# Reading a minibinder's interface with a PIN domain

A proline sits in a loop of the target, offering its nonpolar ring among charged and hydrophobic neighbours. The target is a PIN domain-containing protein from Pseudomonadota, and facing it is a 74-residue minibinder.

The target sequence: MRVLLDTHVLLWTLADDQKLSGKARQLINNAAEVYVSAATFWEMAIKVSIGKLSVDLEEIREYCVESGFIELPVSSEHAIAVKDLEPHHRDPFDRLIVATAMTEPMKLLTADPIVAKYTSLAILI

The starting binder: SPRLRRIRKLKALREEARRRLAASGSRERSAKLRAVIRTAERAIADFERSSDDEPFGEYDDEVVEHVRQRLAAI

Here is the predicted structure of the unmutated complex.
Amino acid sequence: MRVLLDTHVLLWTLADDQKLSGKARQLINNAAEVYVSAATFWEMAIKVSIGKLSVDLEEIREYCVESGFIELPVSSEHAIAVKDLEPHHRDPFDRLIVATAMTEPMKLLTADPIVAKYTSLAILI
Amino acid sequence: SPRLRRIRKLKALREEARRRLAASGSRERSAKLRAVIRTAERAIADFERSSDDEPFGEYDDEVVEHVRQRLAAI
């Protein structure tokens, strides 16, 4: 099973946050491969620049490598797939992450029930 | 074997998508069929690399169902 993490799940995983359920921890630990999109780093960089997130992004990237998480580049196939998504959501990063999961395909771990409406590949944690 | 069953189902979906692609006269439909074929091929490759010893096998069945649903929607 290949698993894609959204931004919140990534941050909770690296911080060992209590918001990450025991089931979510087991899914991440037992996945054959755990992916993080380059778009997640772009989203975090925006949030840091506008003061909505306070983290060291190079340190986060190093933690991902140390954790065995695989960075997934954004492809034009991922981007084009966004046009076919239902209009449940306005966040372009969430829409791109959903389109990525549906295209690859990968399971998408998310805490956002709106994201989970897009696809049965979403696992609401 | 659940893994071999999943691969067999995905190959059948891929072949159905290939048949519909060959008969398609619509540029939009053909593009969607090609996208489903690529998705199915990636899923097949992933399952060919995996084992049946993984917990949460229900989530692997959802990958197969996802491909089926995308094909049905075209």

Nothing here is measured: every structure and every effect on binding is a model's prediction.

The binder's second helix crosses that proline, P105, and reaches target E77, T103, E104 and R2. A loop passes target L27, and the third helix lies against target M1, M102, K107, L121 and I123. Each variant changes the binder and is compared with the reference, the best design so far.

## The first and second helices

Is there any binding penalty from A12R? None is predicted, and no bonus either. Neither side chain makes lasting contact with the target from this spot in the first helix. Binder R49 loses its salt bridge to target E33 at no evident cost, and the starting design remains the reference.

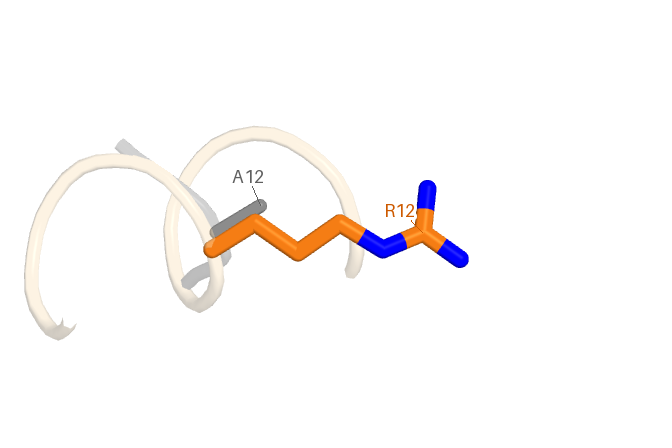
A12R has no target residue near enough to draw; close-ups show the old side chain in gray, the new in orange and target residues in blue. Throughout, dashed lines are the polar contacts of just the one model drawn; only those that persist from model to model count as bonds in the text.

Is it true that R42P would leave binding unaffected? No, predicted binding drops sharply. The arginine forms a salt bridge with target E77, lies against T103 and E104, and hydrogen-bonds to their backbones. With proline, no reliable bound arrangement emerges. Proline cannot supply those polar bonds and may also distort the second helix, so R42 stays.

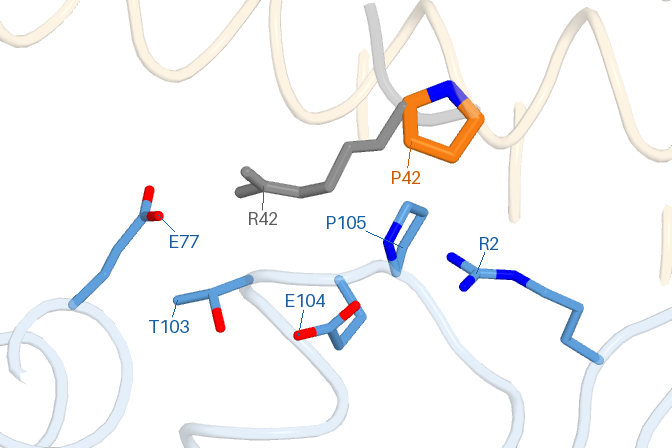
R42P beside target R2, E77, T103, E104 and P105.

Does the binder bind better with T39S? No, it is predicted to bind about the same. Serine preserves the hydrogen bond to the backbone of target T103 but loses threonine's contact with P105. The extra methyl group appears dispensable, though with nothing gained the reference keeps it.

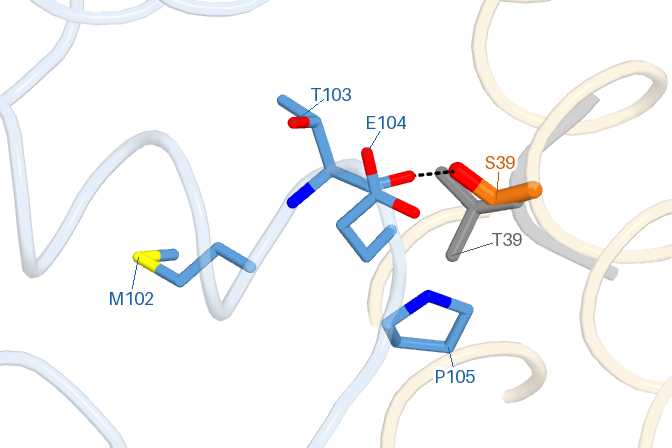
T39S beside target M102, T103, E104 and P105.

How do R42M and E54V together alter the interaction? The modelled interaction is greatly diminished, and neither is kept. The binder has no dependable placement. Methionine is long but lacks arginine's charge and hydrogen-bond donors, while valine replaces a loop glutamate that bonds to the backbone of target M1. Either change could contribute.

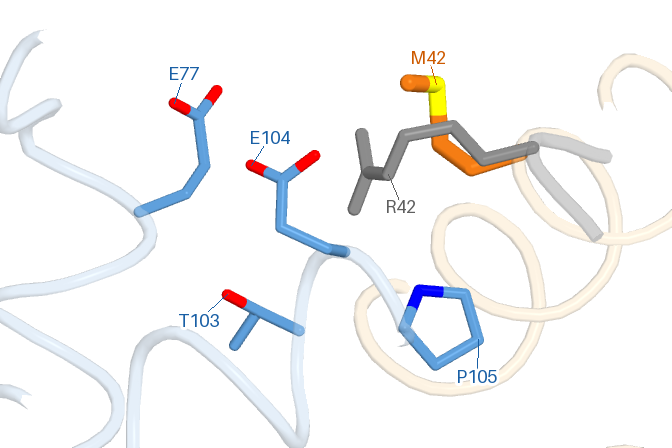
R42M with target E77, T103, E104 and P105.

Do A43D and D60E strengthen or weaken the complex? They weaken it severely in the prediction and are dropped. In the reference, binder A43 rests on target P105, and D60, in the third helix, only grazes target M1. The variant's position is uncertain. Pressing a carboxylate against the proline ring is a plausible cause, but the pair cannot be separated.

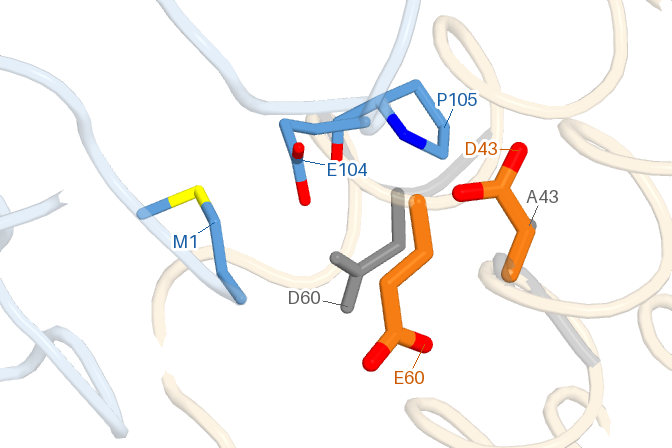
A43D and D60E, laid onto the earlier design's pose, with target M1, E104 and P105.

## The loop and its flanking helices

What are L10A and F56N likely to do to binding? They are predicted to enhance it, and both enter the reference. Position 10, in the first helix, has no persistent target contact before or after. In the loop, phenylalanine touches target Q26 and L27, whereas asparagine touches only L27.

Elsewhere, binder V63 gains contact with target P105, binder Y59 loses its hydrogen bond to target K23, and binder D46 approaches the like charge of target E33. These shifts do not clearly explain the gain, and neither change can claim it alone.

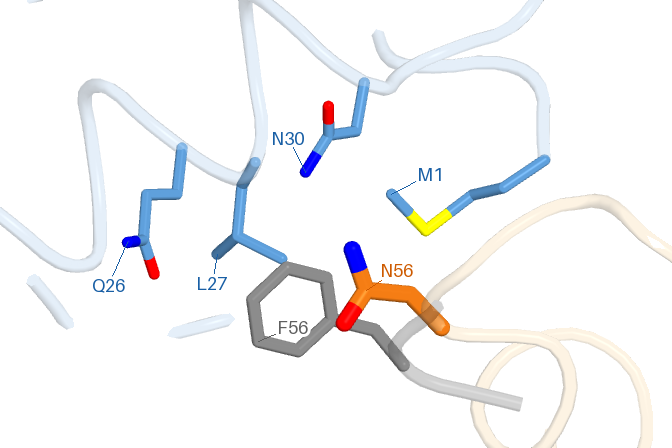
F56N among target M1, Q26, L27 and N30.

Does Y59E carry a binding penalty? Yes, a large predicted one, so tyrosine stays. From the third helix, its ring nestles among target M1, L27, K107 and I123; glutamate retains only L27 and K107. Binder D46 also loses its salt bridge to target R2. Despite the lysine, this patch seems to need a broad nonpolar surface more than a countercharge.

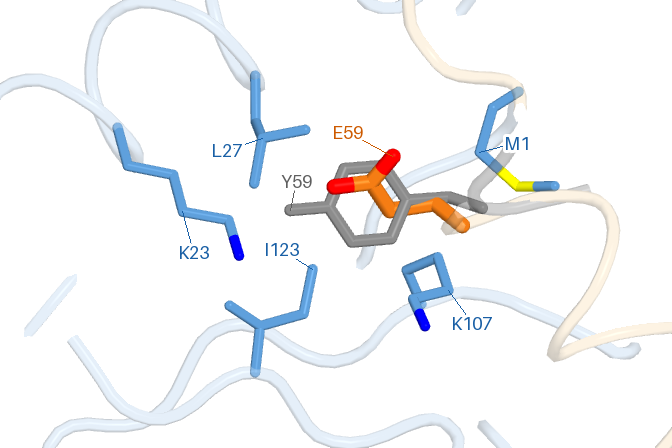
Y59E among target M1, K23, L27, K107 and I123.

Would R38N leave binding unaffected? Yes, essentially, according to the model. This second-helix arginine lies against target E77 and forms a salt bridge with it, while asparagine hardly reaches it. Perhaps the bridge is expendable because binder R42 also pairs with that glutamate. The reference is unchanged.

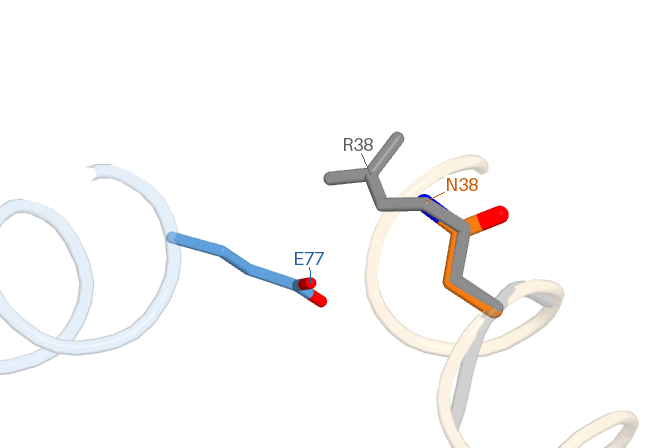
R38N beside target E77.

Does the binder hold the target better with N56E? No, it is predicted to do far worse, and asparagine stays. The side chain's contact moves from target L27 to M1, and binder E54 gains a hydrogen bond to the M1 backbone. Phenylalanine and asparagine are both neutral and both reach L27, so the new charge may push the loop into a poorer arrangement.

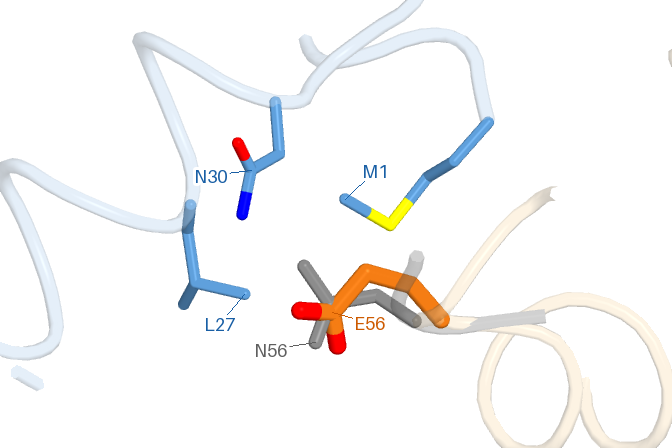
N56E with target M1, L27 and N30.

What do E54N and D60Y do to the interaction? The computed interaction is diminished, and the pair is set aside. Position 54 stays at the fringe with either side chain. Tyrosine at 60 turns a glancing contact with target M1 into packing and a backbone hydrogen bond, but binder D46 loses its salt bridge to target R2, along with its closeness to E33. A local gain may be paid for elsewhere, though which change is responsible is unclear.

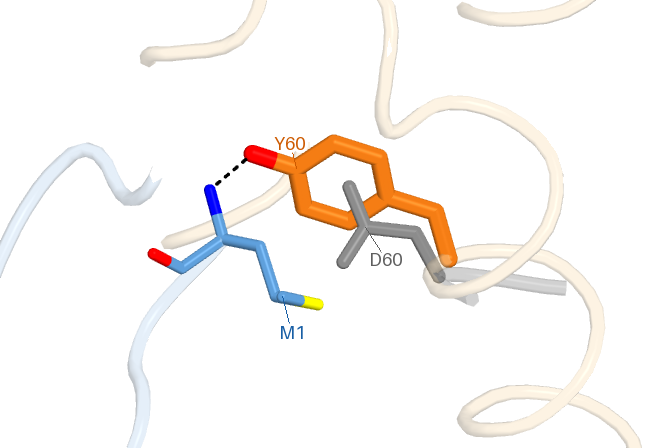
D60Y beside target M1.

## Around the target's M102 and T103

Does R70Q strengthen or weaken the complex? The prediction says neither, and the reference keeps arginine. From the third helix, R70 hydrogen-bonds to the backbone of target M102, which glutamine merely brushes. That bond apparently contributes little.

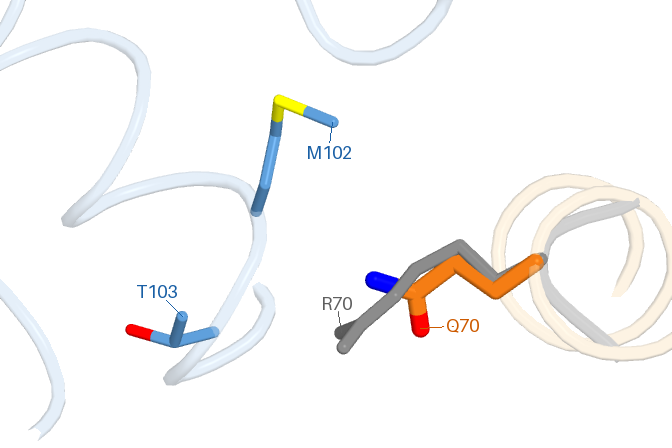
R70Q beside target M102 and T103.

What should we expect from R42N with H66I? A steep fall in predicted binding, so neither is adopted. No trustworthy complex emerges. Asparagine is probably too short, as well as uncharged, to link target E77 with the T103 and E104 backbones. Isoleucine replaces a histidine that touches target M102 and L121 and bonds to the M102 backbone, but its own effect cannot be read here.

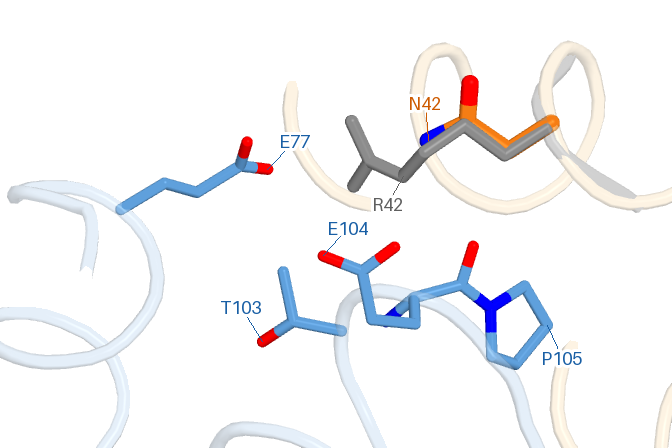
R42N, laid onto the earlier design's pose, with target E77, T103, E104 and P105.

Is there any binding penalty from H66F? None; the model predicts a bonus, and phenylalanine joins the reference. It gives up histidine's hydrogen bond to the backbone of target M102, keeps the packing against M102 and L121, and adds P105. Methionine, leucine and proline make a greasy surface, and covering it with a larger nonpolar ring seems worth more than the lost bond.

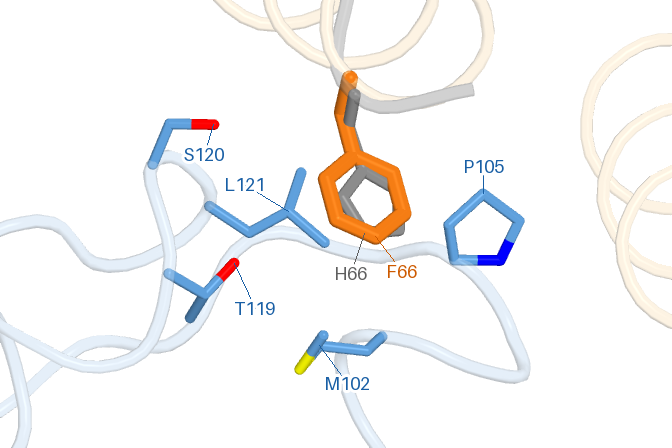
H66F among target M102, P105, T119, S120 and L121.

Is it true that R42H would make no difference? No, computed binding drops heavily, and arginine stays. The binder can no longer be placed with confidence. Histidine can form hydrogen bonds, but it is shorter and mostly neutral. As with the other replacements here, the likely deficit is arginine's combination of reach, charge and donors, which serves target E77 and the T103 backbone at once.

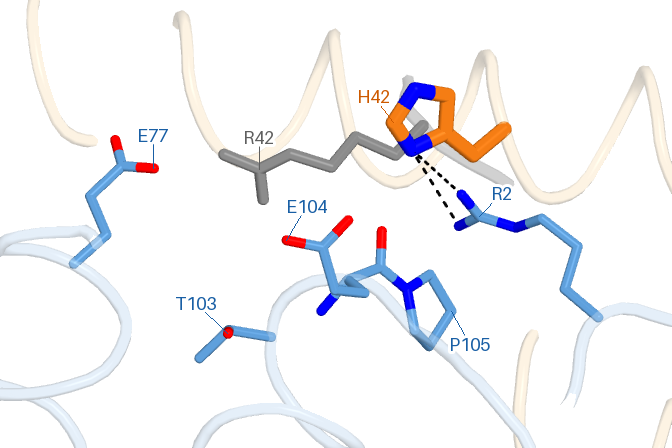
R42H beside target R2, E77, T103, E104 and P105.

Does the binder bind better with R38F and F66Y? No, predicted binding is worse, and both are discarded. Phenylalanine at 38 lies against target E77 and T103 but cannot form a salt bridge. Tyrosine at 66 preserves the ring's contacts and adds a hydrogen bond to the backbone of target M102.

Meanwhile, binder R42 loses its bonds to target E77 and T103, pairs with E104 and nears the positive charge of target R2. That rearrangement may explain the loss, although it cannot be assigned to either change.

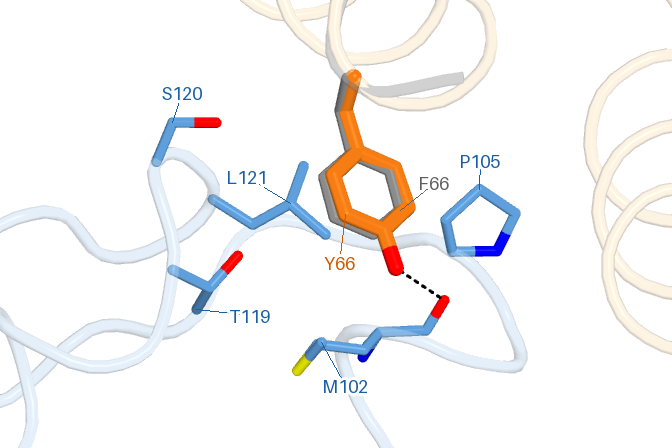
F66Y among target M102, P105, T119, S120 and L121.

## Around the target's N-terminus and K107

How does Y59L alter the interaction? It is greatly diminished in the model, so tyrosine remains. Leucine touches only target M1, leaving L27, K107 and I123. With glutamate and leucine both faring badly, the inference is that this patch needs the ring's size and shape; hydrophobicity alone is not enough.

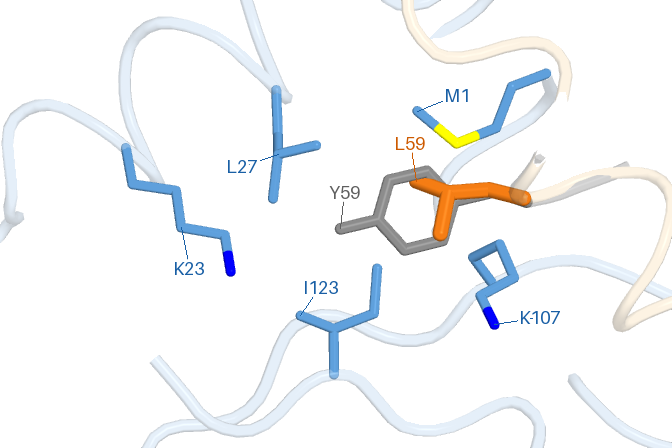
Y59L among target M1, K23, L27, K107 and I123.

Does D46Y strengthen or weaken the complex? It strengthens the predicted complex and becomes part of the reference. In the second helix, aspartate contacts target R2 and forms a salt bridge with it. Tyrosine surrenders the bridge but spreads across target M1, R2, A32 and E33 and hydrogen-bonds to the M1 backbone. A broad, neutral side chain plausibly suits a surface where opposite charges sit close together.

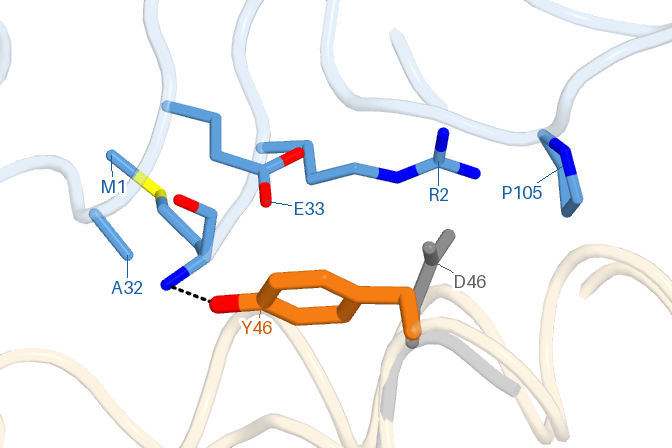
D46Y with target M1, R2, A32, E33 and P105.

What is V63H likely to do to binding? The model expects it to diminish binding greatly, and valine stays. From the third helix, valine rests on target P105. Histidine touches both P105 and K107, but binder R42, D60 and F66 lose their packing against target T103, M1 and P105, respectively. The bulkier, more polar ring probably props the surfaces apart.

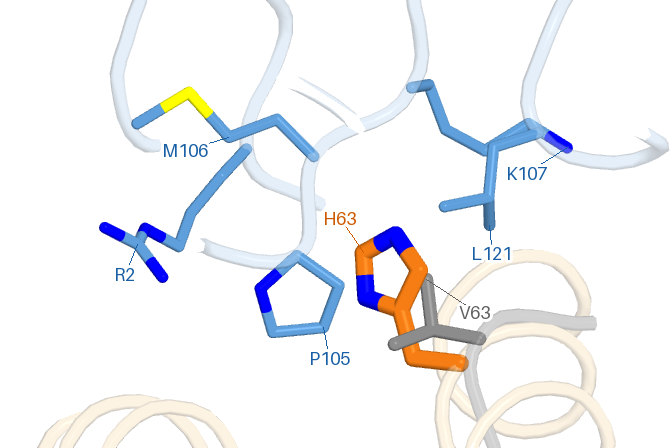
V63H among target R2, P105, M106, K107 and L121.

## The whole interface

The best design carries L10A, D46Y, F56N and H66F, and is predicted to bind far better than the starting one.

Its sequence: SPRLRRIRKAKALREEARRRLAASGSRERSAKLRAVIRTAERAIAYFERSSDDEPNGEYDDEVVEFVRQRLAAI

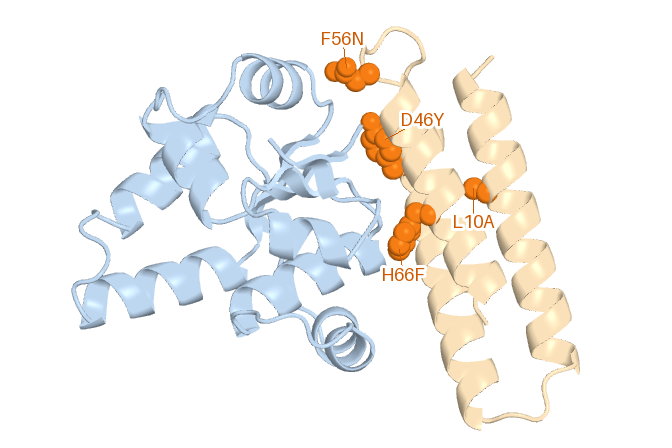
The final complex, with the target in pale blue, the binder in pale orange and side chains that differ from the start as orange spheres.

So what does this target want? The predictions favor an arginine at binder position 42, joining target E77 to the backbone around T103. They also favor aromatic rings: tyrosine at 59 across target M1, L27, K107 and I123; phenylalanine at 66 over target M102, P105 and L121; and tyrosine at 46 across target M1, R2, A32 and E33.

Close to target P105, they favor compact side chains: threonine or serine at binder position 39, valine at 63 and, less certainly, alanine at 43. The binder's arginines at 38 and 70 can each give way to a neutral amide with little predicted effect.

The predictions argue against replacing binder R42, removing the ring at 59, putting glutamate at 56 or crowding position 63 with histidine. They also give little reward for a new contact when established ones are displaced along the way.